Refining a minibinder against ADP-ribosylation/crystallin J1

A protein surface that mixes aromatic rings, aliphatic side chains and charged groups poses a problem of balance. A binder has to cover the nonpolar parts without crowding them, and repay any polar group that it takes out of water. Here the surface belongs to the bacterial protein ADP-ribosylation/crystallin J1, and the binder has 68 residues. All structures and binding outcomes below come from computer prediction, and none has been measured.

Target sequence: MNTKTLYRPVGPRELKLIEESGWKAFPPRLPEQPIFYPVMNEEYAIQIARDWNVAASGSGFVTRFDVDAEFLIRYGEQVVGGNVHRELWVPAEELEEFNRHIVGSIEVTQSFFPSPEGAEQQSPGQATKERSPGEEVKDG

Starting binder: RRRRRLRRRLRRVLERILERFGGEAVAIVKARFERIPNPEMARRALDALDARLGEFSTYEELMAFLYG

The two are predicted to dock like this:
Amino acid sequence: MNTKTLYRPVGPRELKLIEESGWKAFPPRLPEQPIFYPVMNEEYAIQIARDWNVAASGSGFVTRFDVDAEFLIRYGEQVVGGNVHRELWVPAEELEEFNRHIVGSIEVTQSFFPSPEGAEQQSPGQATKERSPGEEVKDG
Amino acid sequence: RRRRRLRRRLRRVLERILERFGGEAVAIVKARFERIPNPEMARRALDALDARLGEFSTYEELMAFLYG
């Protein structure tokens, strides 16, 4: 079986649900989220998790997973900006089927957290430890 | 026709995004919408964005929603 490695940046709530699935599935989409967006490279997922998920949700995580390559043919690669901004668009009603074509486990490769003053991304040695967003929650 | 109504809806949403978040956000939303092949899926995506647009205070919040 040929597989393709994909990435998905997630916030803390989605990560918790992935964990609850046994690291096997992304959670169902809410009605207001009609499209699931896996991305094609880790650099793009890092940008989203570090720059957008931390700001919006308190933390950000990059997940990595493998999918049956033949299944993915049905989805065209989308380039949204520069060449690194490559993603797939999976309709919400197809996500359950998409999950069944994930091979192996969903893994966290990067974790990002807010810093009170400087850029605090990962401590050397405890990079994947889960942390509650309970530090200084302040406007701006 | 349905495509004409969809383009009109998209234009209104993009104008609101431009006013609040600027042209970079407009370009991203427009590119995403134009590439949705199913008209019903495109309408659902626009409805969802339009309904939630007022909840976002920053560009990063909008982007996190679009990629969530």

The starting binder cannot be placed on the target with any certainty. It serves as the first incumbent, the best design so far, on which each new design is built and against which it is judged. Mutations always refer to the binder.

1. Ile36Pro has a positive predicted effect and becomes the incumbent. The new proline sits in the loop between binder helices 2 and 3 and rests against the target's Trp89. Proline restricts the backbone and offers a nonpolar ring that suits an indole face, so it may both shape the loop and supply a contact. Since the earlier pose is unreliable, these contributions cannot be separated.

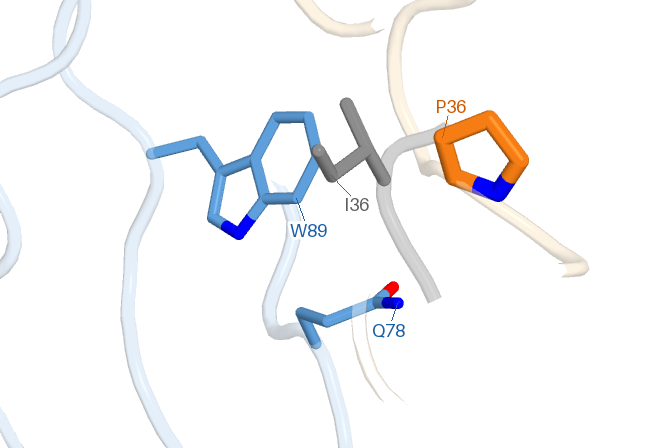
Ile36Pro near target Gln78 and Trp89, with the old binder laid onto the new pose, the old side chain gray, the new one orange and target residues blue. The close-ups each come from a single predicted structure, whose polar contacts are dashed; the discussion ignores those that don't recur across predictions.

2. With Phe65Leu + Tyr67Phe, predicted affinity is about the same, and the incumbent stays. Both positions are in helix 4. Phe65 touches target Glu32, whereas leucine finds no lasting partner. Phe67 lies against target Tyr44, Ile48 and Trp52, just as the tyrosine does. Unless the two mutations offset each other, neither the Phe65 contact nor the Tyr67 hydroxyl seems to matter much.

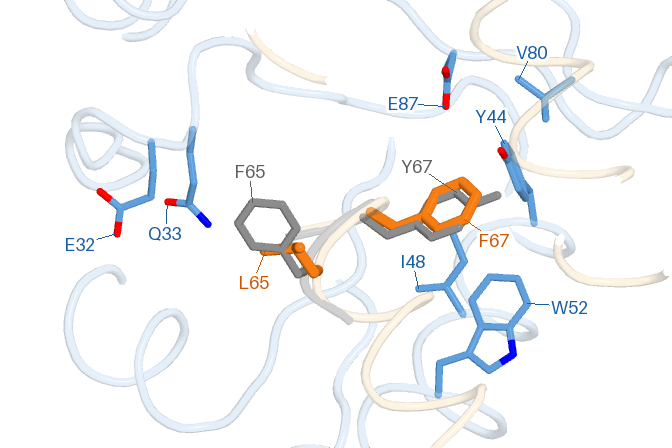
Phe65Leu + Tyr67Phe, with target residues including Glu32, Tyr44, Ile48 and Trp52.

3. Met63Ala leaves computed binding essentially level and is not adopted. Methionine at this helix 4 position meets target Trp52, and alanine still reaches it. The useful contact may therefore lie close to the binder's backbone, with the rest of the methionine adding little.

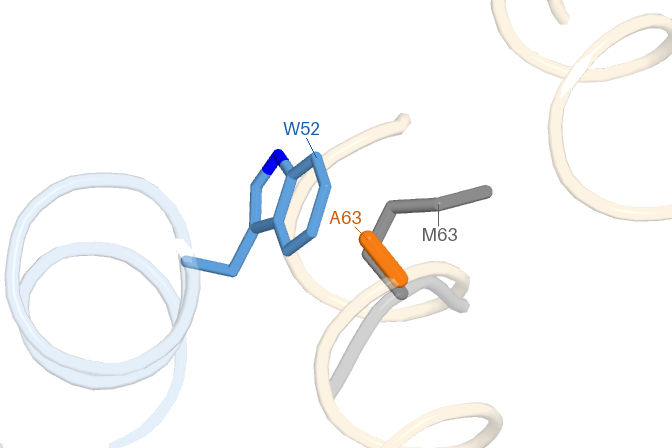
Met63Ala beside target Trp52.

4. For Ala64Leu the predicted effect is negative, so alanine is retained. In helix 4, Ala64 only grazes target Trp52, Asn53 and Ala56, while leucine presses on Trp52 and Asn53. Farther away, binder Pro37 loses target Trp89, and binder Ala48 shifts from target Glu32 to Pro34. The larger side chain appears to buy local contact by displacing the rest of the binder.

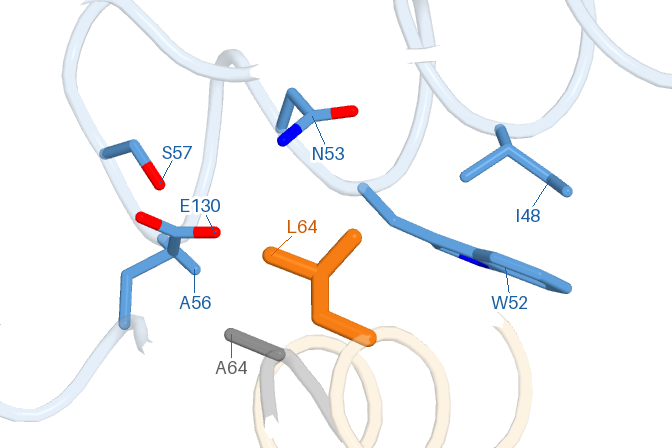
Ala64Leu, with target residues including Trp52, Asn53 and Ala56.

5. Tyr67Glu makes predicted affinity far lower and is discarded. The tyrosine ring lies against target Tyr44, Ile48 and Trp52, but with glutamate the binder no longer has a dependable placement at all. A likely reason is that a carboxylate is costly to pull out of water and cannot replace a flat ring on this largely nonpolar patch.

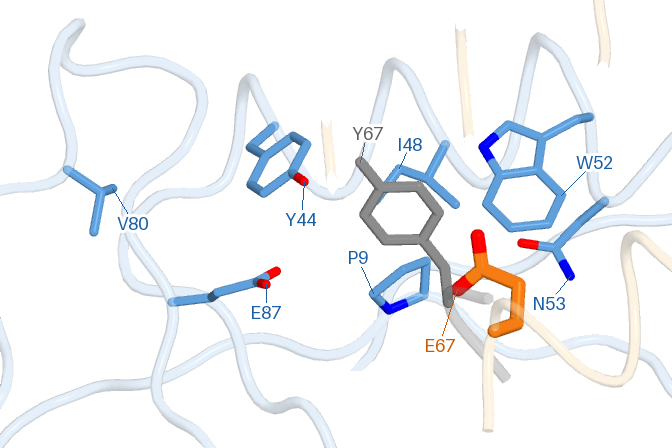
Tyr67Glu, with target residues including Tyr44, Ile48 and Trp52.

6. The predicted effect of Ala42Gly + Arg44Lys is roughly neutral, and the incumbent stands. In helix 3, removing the Ala42 methyl group leaves only a faint touch on target Trp89. Lys44 does what arginine does, lying along target Pro34 and forming a salt bridge with Glu93. Binder Ala45 gains contact with Trp89 and Ala48 with Pro34, which may make up for the missing methyl. In this pairing, either positive side chain seems to serve at 44.

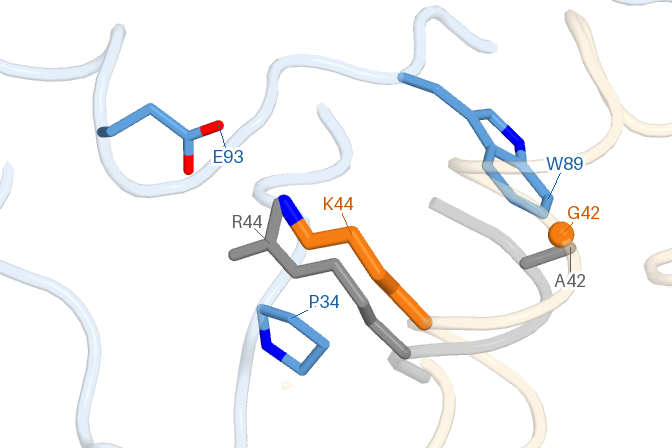
Ala42Gly + Arg44Lys near target Pro34, Trp89 and Glu93.

7. Computed binding hardly moves with Glu61Ser, which is not carried forward. The helix 4 glutamate leans on target Ala56, and the shorter serine only brushes it. Alanine's side chain offers a carboxylate no polar partner, so this contact is probably incidental.

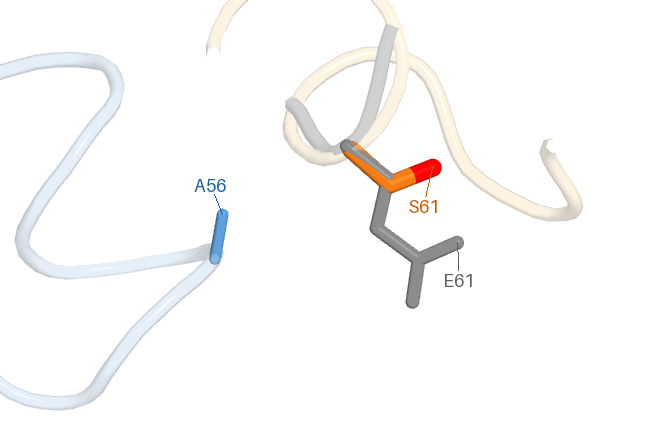
Glu61Ser beside target Ala56.

8. Ala45Val sends computed binding down and is dropped. Both side chains touch target Ile35 from helix 3, but with valine present, binder Pro36 and Ala42 lose their contacts with target Trp89. The branched side chain may act as a wedge, holding its neighbours off the tryptophan. Valine also favors a helix less than alanine does.

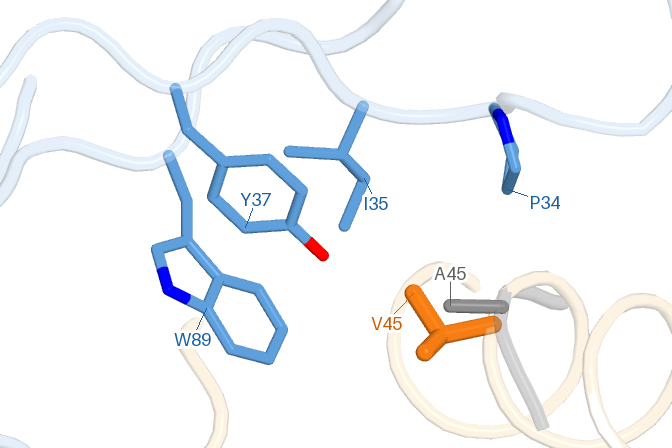
Ala45Val among target Pro34, Ile35, Tyr37 and Trp89.

9. Met41Leu gives higher predicted affinity and takes over as the incumbent. Methionine in helix 3 reaches target Ile35, Trp89, Val90 and Pro91, and leucine keeps all of these except Val90. The gain thus does not come from touching more residues. Leucine is more compact and less flexible, so it plausibly fits this nonpolar pocket while giving up less freedom of motion.

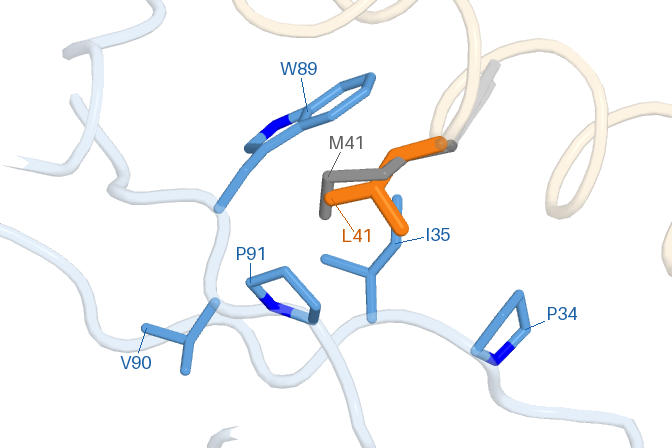
Met41Leu among target Pro34, Ile35, Trp89, Val90 and Pro91.

10. Computed binding goes up with Tyr67His, making it the new incumbent. In the preceding incumbent, Tyr67 lies against target Tyr44, Ile48 and Trp52 and also hydrogen-bonds to Tyr44. Histidine covers the same residues without that bond, and binder Gly68 loses a backbone hydrogen bond to target Arg8. These changes do not explain the improvement. Taken with phenylalanine and glutamate, the result suggests that the patch wants a flat ring, and perhaps accommodates a smaller one best.

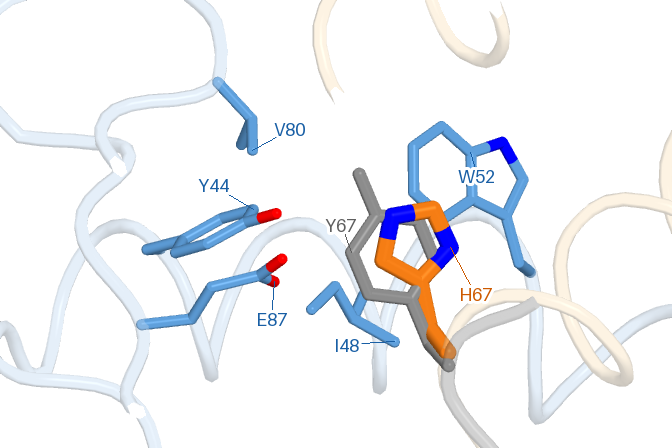
Tyr67His, with target residues including Tyr44, Ile48 and Trp52.

11. Arg52Leu + Gly68Ala has a positive predicted effect, and both mutations pass into the incumbent. In helix 3, Arg52 forms a salt bridge with target Glu32, while leucine simply rests against that residue. At the binder's C-terminus, alanine keeps the backbone hydrogen bond that glycine makes with target Arg29. Binder Ala64 settles onto target Trp52 as Ile28 and Tyr59 leave it, and binder Phe65 leaves Glu32. The salt bridge is evidently dispensable in this combination, but neither mutation can be credited alone.

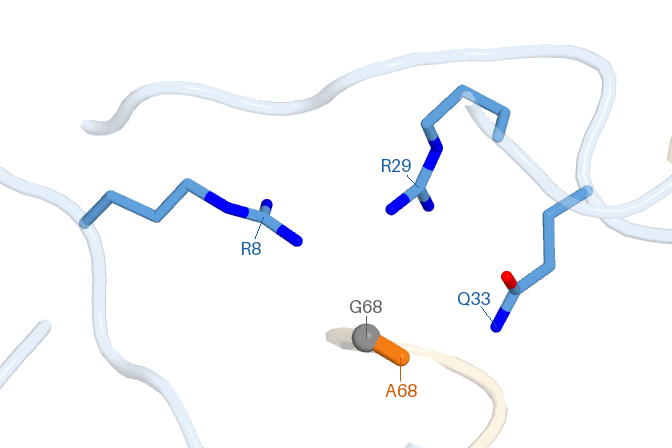
Gly68Ala near target Arg8, Arg29 and Gln33.

12. Predicted affinity is lower with Ala68Leu, so the incumbent keeps its alanine. Leucine preserves the backbone hydrogen bond to target Arg29 and adds a contact with Gln33, and no contact is lost that would account for the decline. One possibility is that a large nonpolar group is a poor match for these polar neighbours.

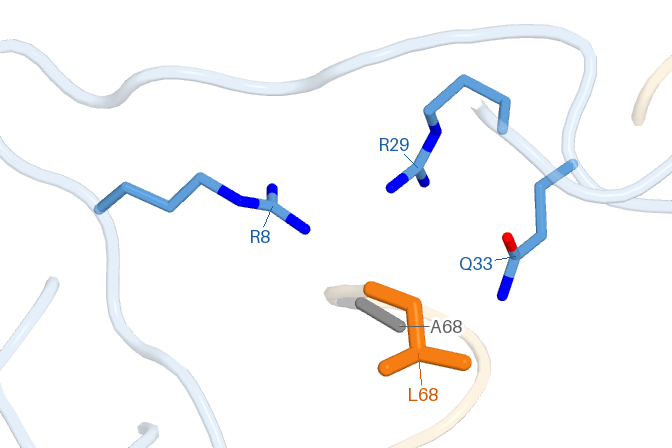
Ala68Leu near target Arg8, Arg29 and Gln33.

13. Leu41Phe has a strongly negative predicted effect and is set aside. Phenylalanine meets the same target residues as leucine, namely Ile35, Trp89 and Pro91, but the backbone hydrogen bond between binder Arg35 and target Gln78 disappears. The rigid ring may be too bulky for the pocket, pushing the adjacent binder loop out of position.

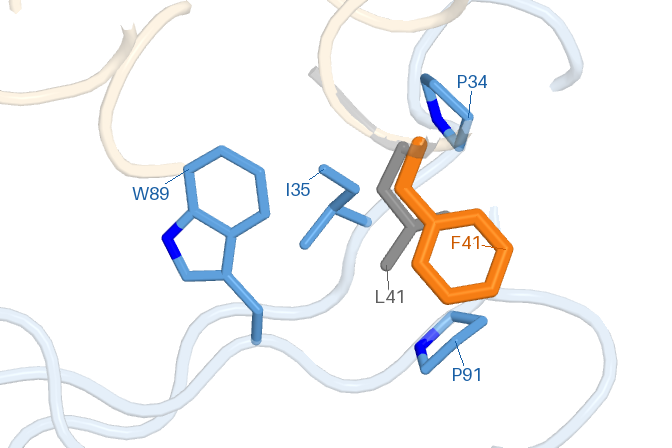
Leu41Phe among target Pro34, Ile35, Trp89 and Pro91.

14. With Leu41Lys, computed binding goes down sharply, and leucine remains. Lysine still touches target Ile35 but gives up Trp89 and Pro91, and forms a salt bridge with Glu93. Binder Arg44 loses its own bridge to Glu93, so one ion pair merely replaces another. Binder Arg32 and Arg35 also lose their backbone hydrogen bonds to target Gln78, and a new contact between binder Ala45 and target Pro34 does not make up the loss. The series at position 41 points to a need for a nonpolar side chain of moderate size.

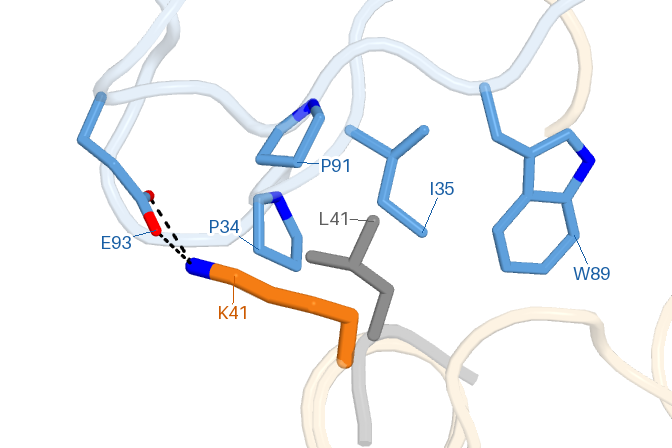
Leu41Lys among target Pro34, Ile35, Trp89, Pro91 and Glu93.

15. Arg35Gly lowers predicted affinity and is not kept. Arg35, in the loop after helix 2, engages target Gln78 through a backbone hydrogen bond. With glycine, this position has no persistent contact, and binder Pro37 comes off target Trp89. Glycine could in principle make the same bond, so the loss suggests that its flexibility lets the loop change shape.

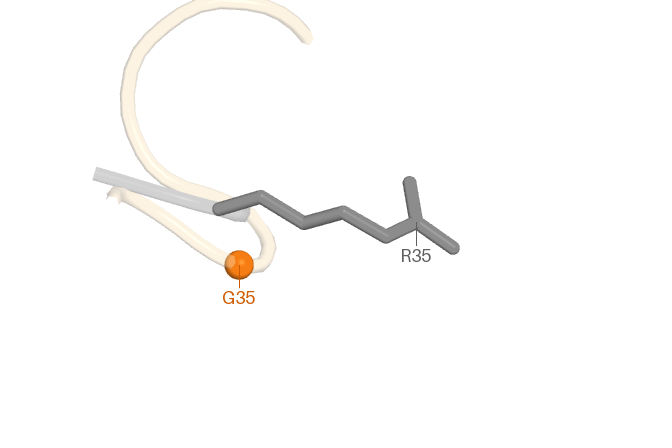
Arg35Gly, with no target residue close enough to be drawn.

16. Phe56Tyr makes predicted affinity much lower, leaving the incumbent in place. Neither side chain keeps regular contact with the target from this loop between helices 3 and 4, yet the backbone hydrogen bond between binder Arg35 and target Gln78 is lost. Direct contacts at position 56 cannot explain this. The added hydroxyl may disturb the binder's own packing and so alter how its helices are presented.

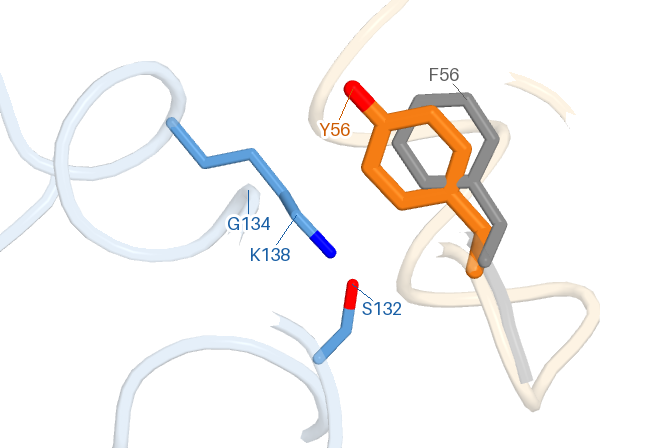
Phe56Tyr, with target Ser132, Gly134 and Lys138.

17. The predicted effect of Phe33Trp + Arg35Asn is negative, and neither mutation is adopted. In helix 2, tryptophan lies against target Trp89 as phenylalanine does, while Asn35 fails to maintain the backbone hydrogen bond to target Gln78. That bond is also lost with glycine, which makes position 35 a reasonable suspect, although the larger ring at 33 may share the cost.

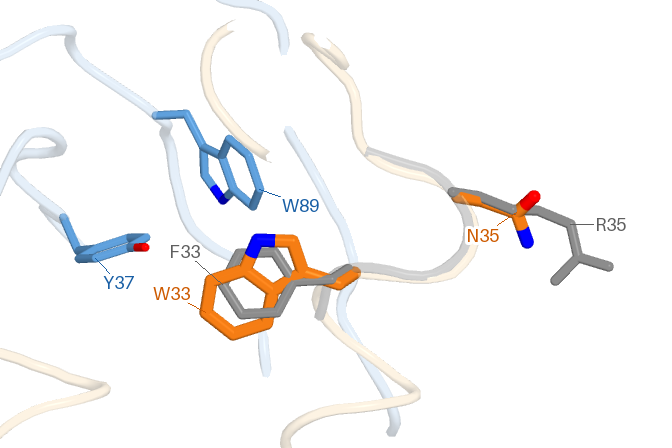
Phe33Trp + Arg35Asn near target Tyr37 and Trp89.

The best design overall is design 11, which carries Ile36Pro + Met41Leu + Arg52Leu + Tyr67His + Gly68Ala. Its predicted affinity is far higher than that of the starting binder, and its interface is modelled with confidence.

Final binder: RRRRRLRRRLRRVLERILERFGGEAVAIVKARFERPPNPELARRALDALDALLGEFSTYEELMAFLHA

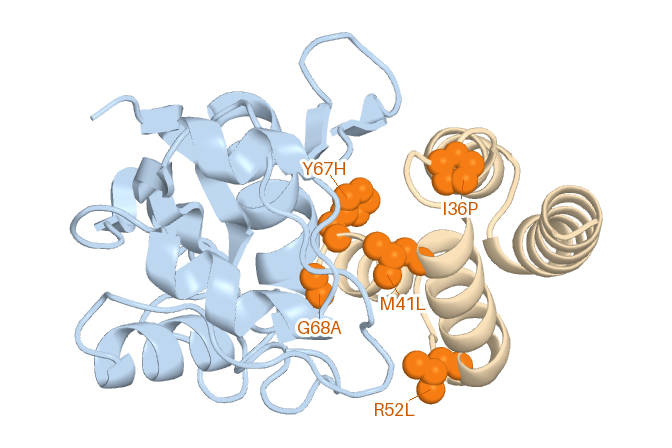
The whole final complex, with the target pale blue, the binder pale orange and the side chains that differ from the start as orange spheres.

The predictions favor a binder that covers two nonpolar patches, each built around a target tryptophan. Target Trp89 is surrounded by binder Arg32, Phe33, Pro36, Pro37, Leu41 and Ala42. The preferred residues here are proline at 36, a medium-sized aliphatic side chain at 41 that also reaches target Ile35 and Pro91, and a small alanine at 45. Target Trp52 is met by binder Glu60, Met63, Ala64 and His67. This patch favors a small residue at 64 and a flat ring at 67 that also covers target Tyr44 and Ile48, with histidine the best of those tried. Positions 61 and 63 tolerate shorter side chains.

Polar contacts border these patches in the model. Binder Ala31, Arg32 and Arg35 make backbone hydrogen bonds with target Gln78, and Ala68 makes one with target Arg29. Binder Arg32 pairs with target Glu87, and a positive side chain at 44 pairs with Glu93, while leucine can face target Glu32 from position 52 without a charge. The predictions argue against lysine or phenylalanine at 41, glutamate at 67, and added bulk at 45, 64 or 68. They also favor leaving Arg35 and Phe56 intact, apparently because the interface depends on the binder holding its shape.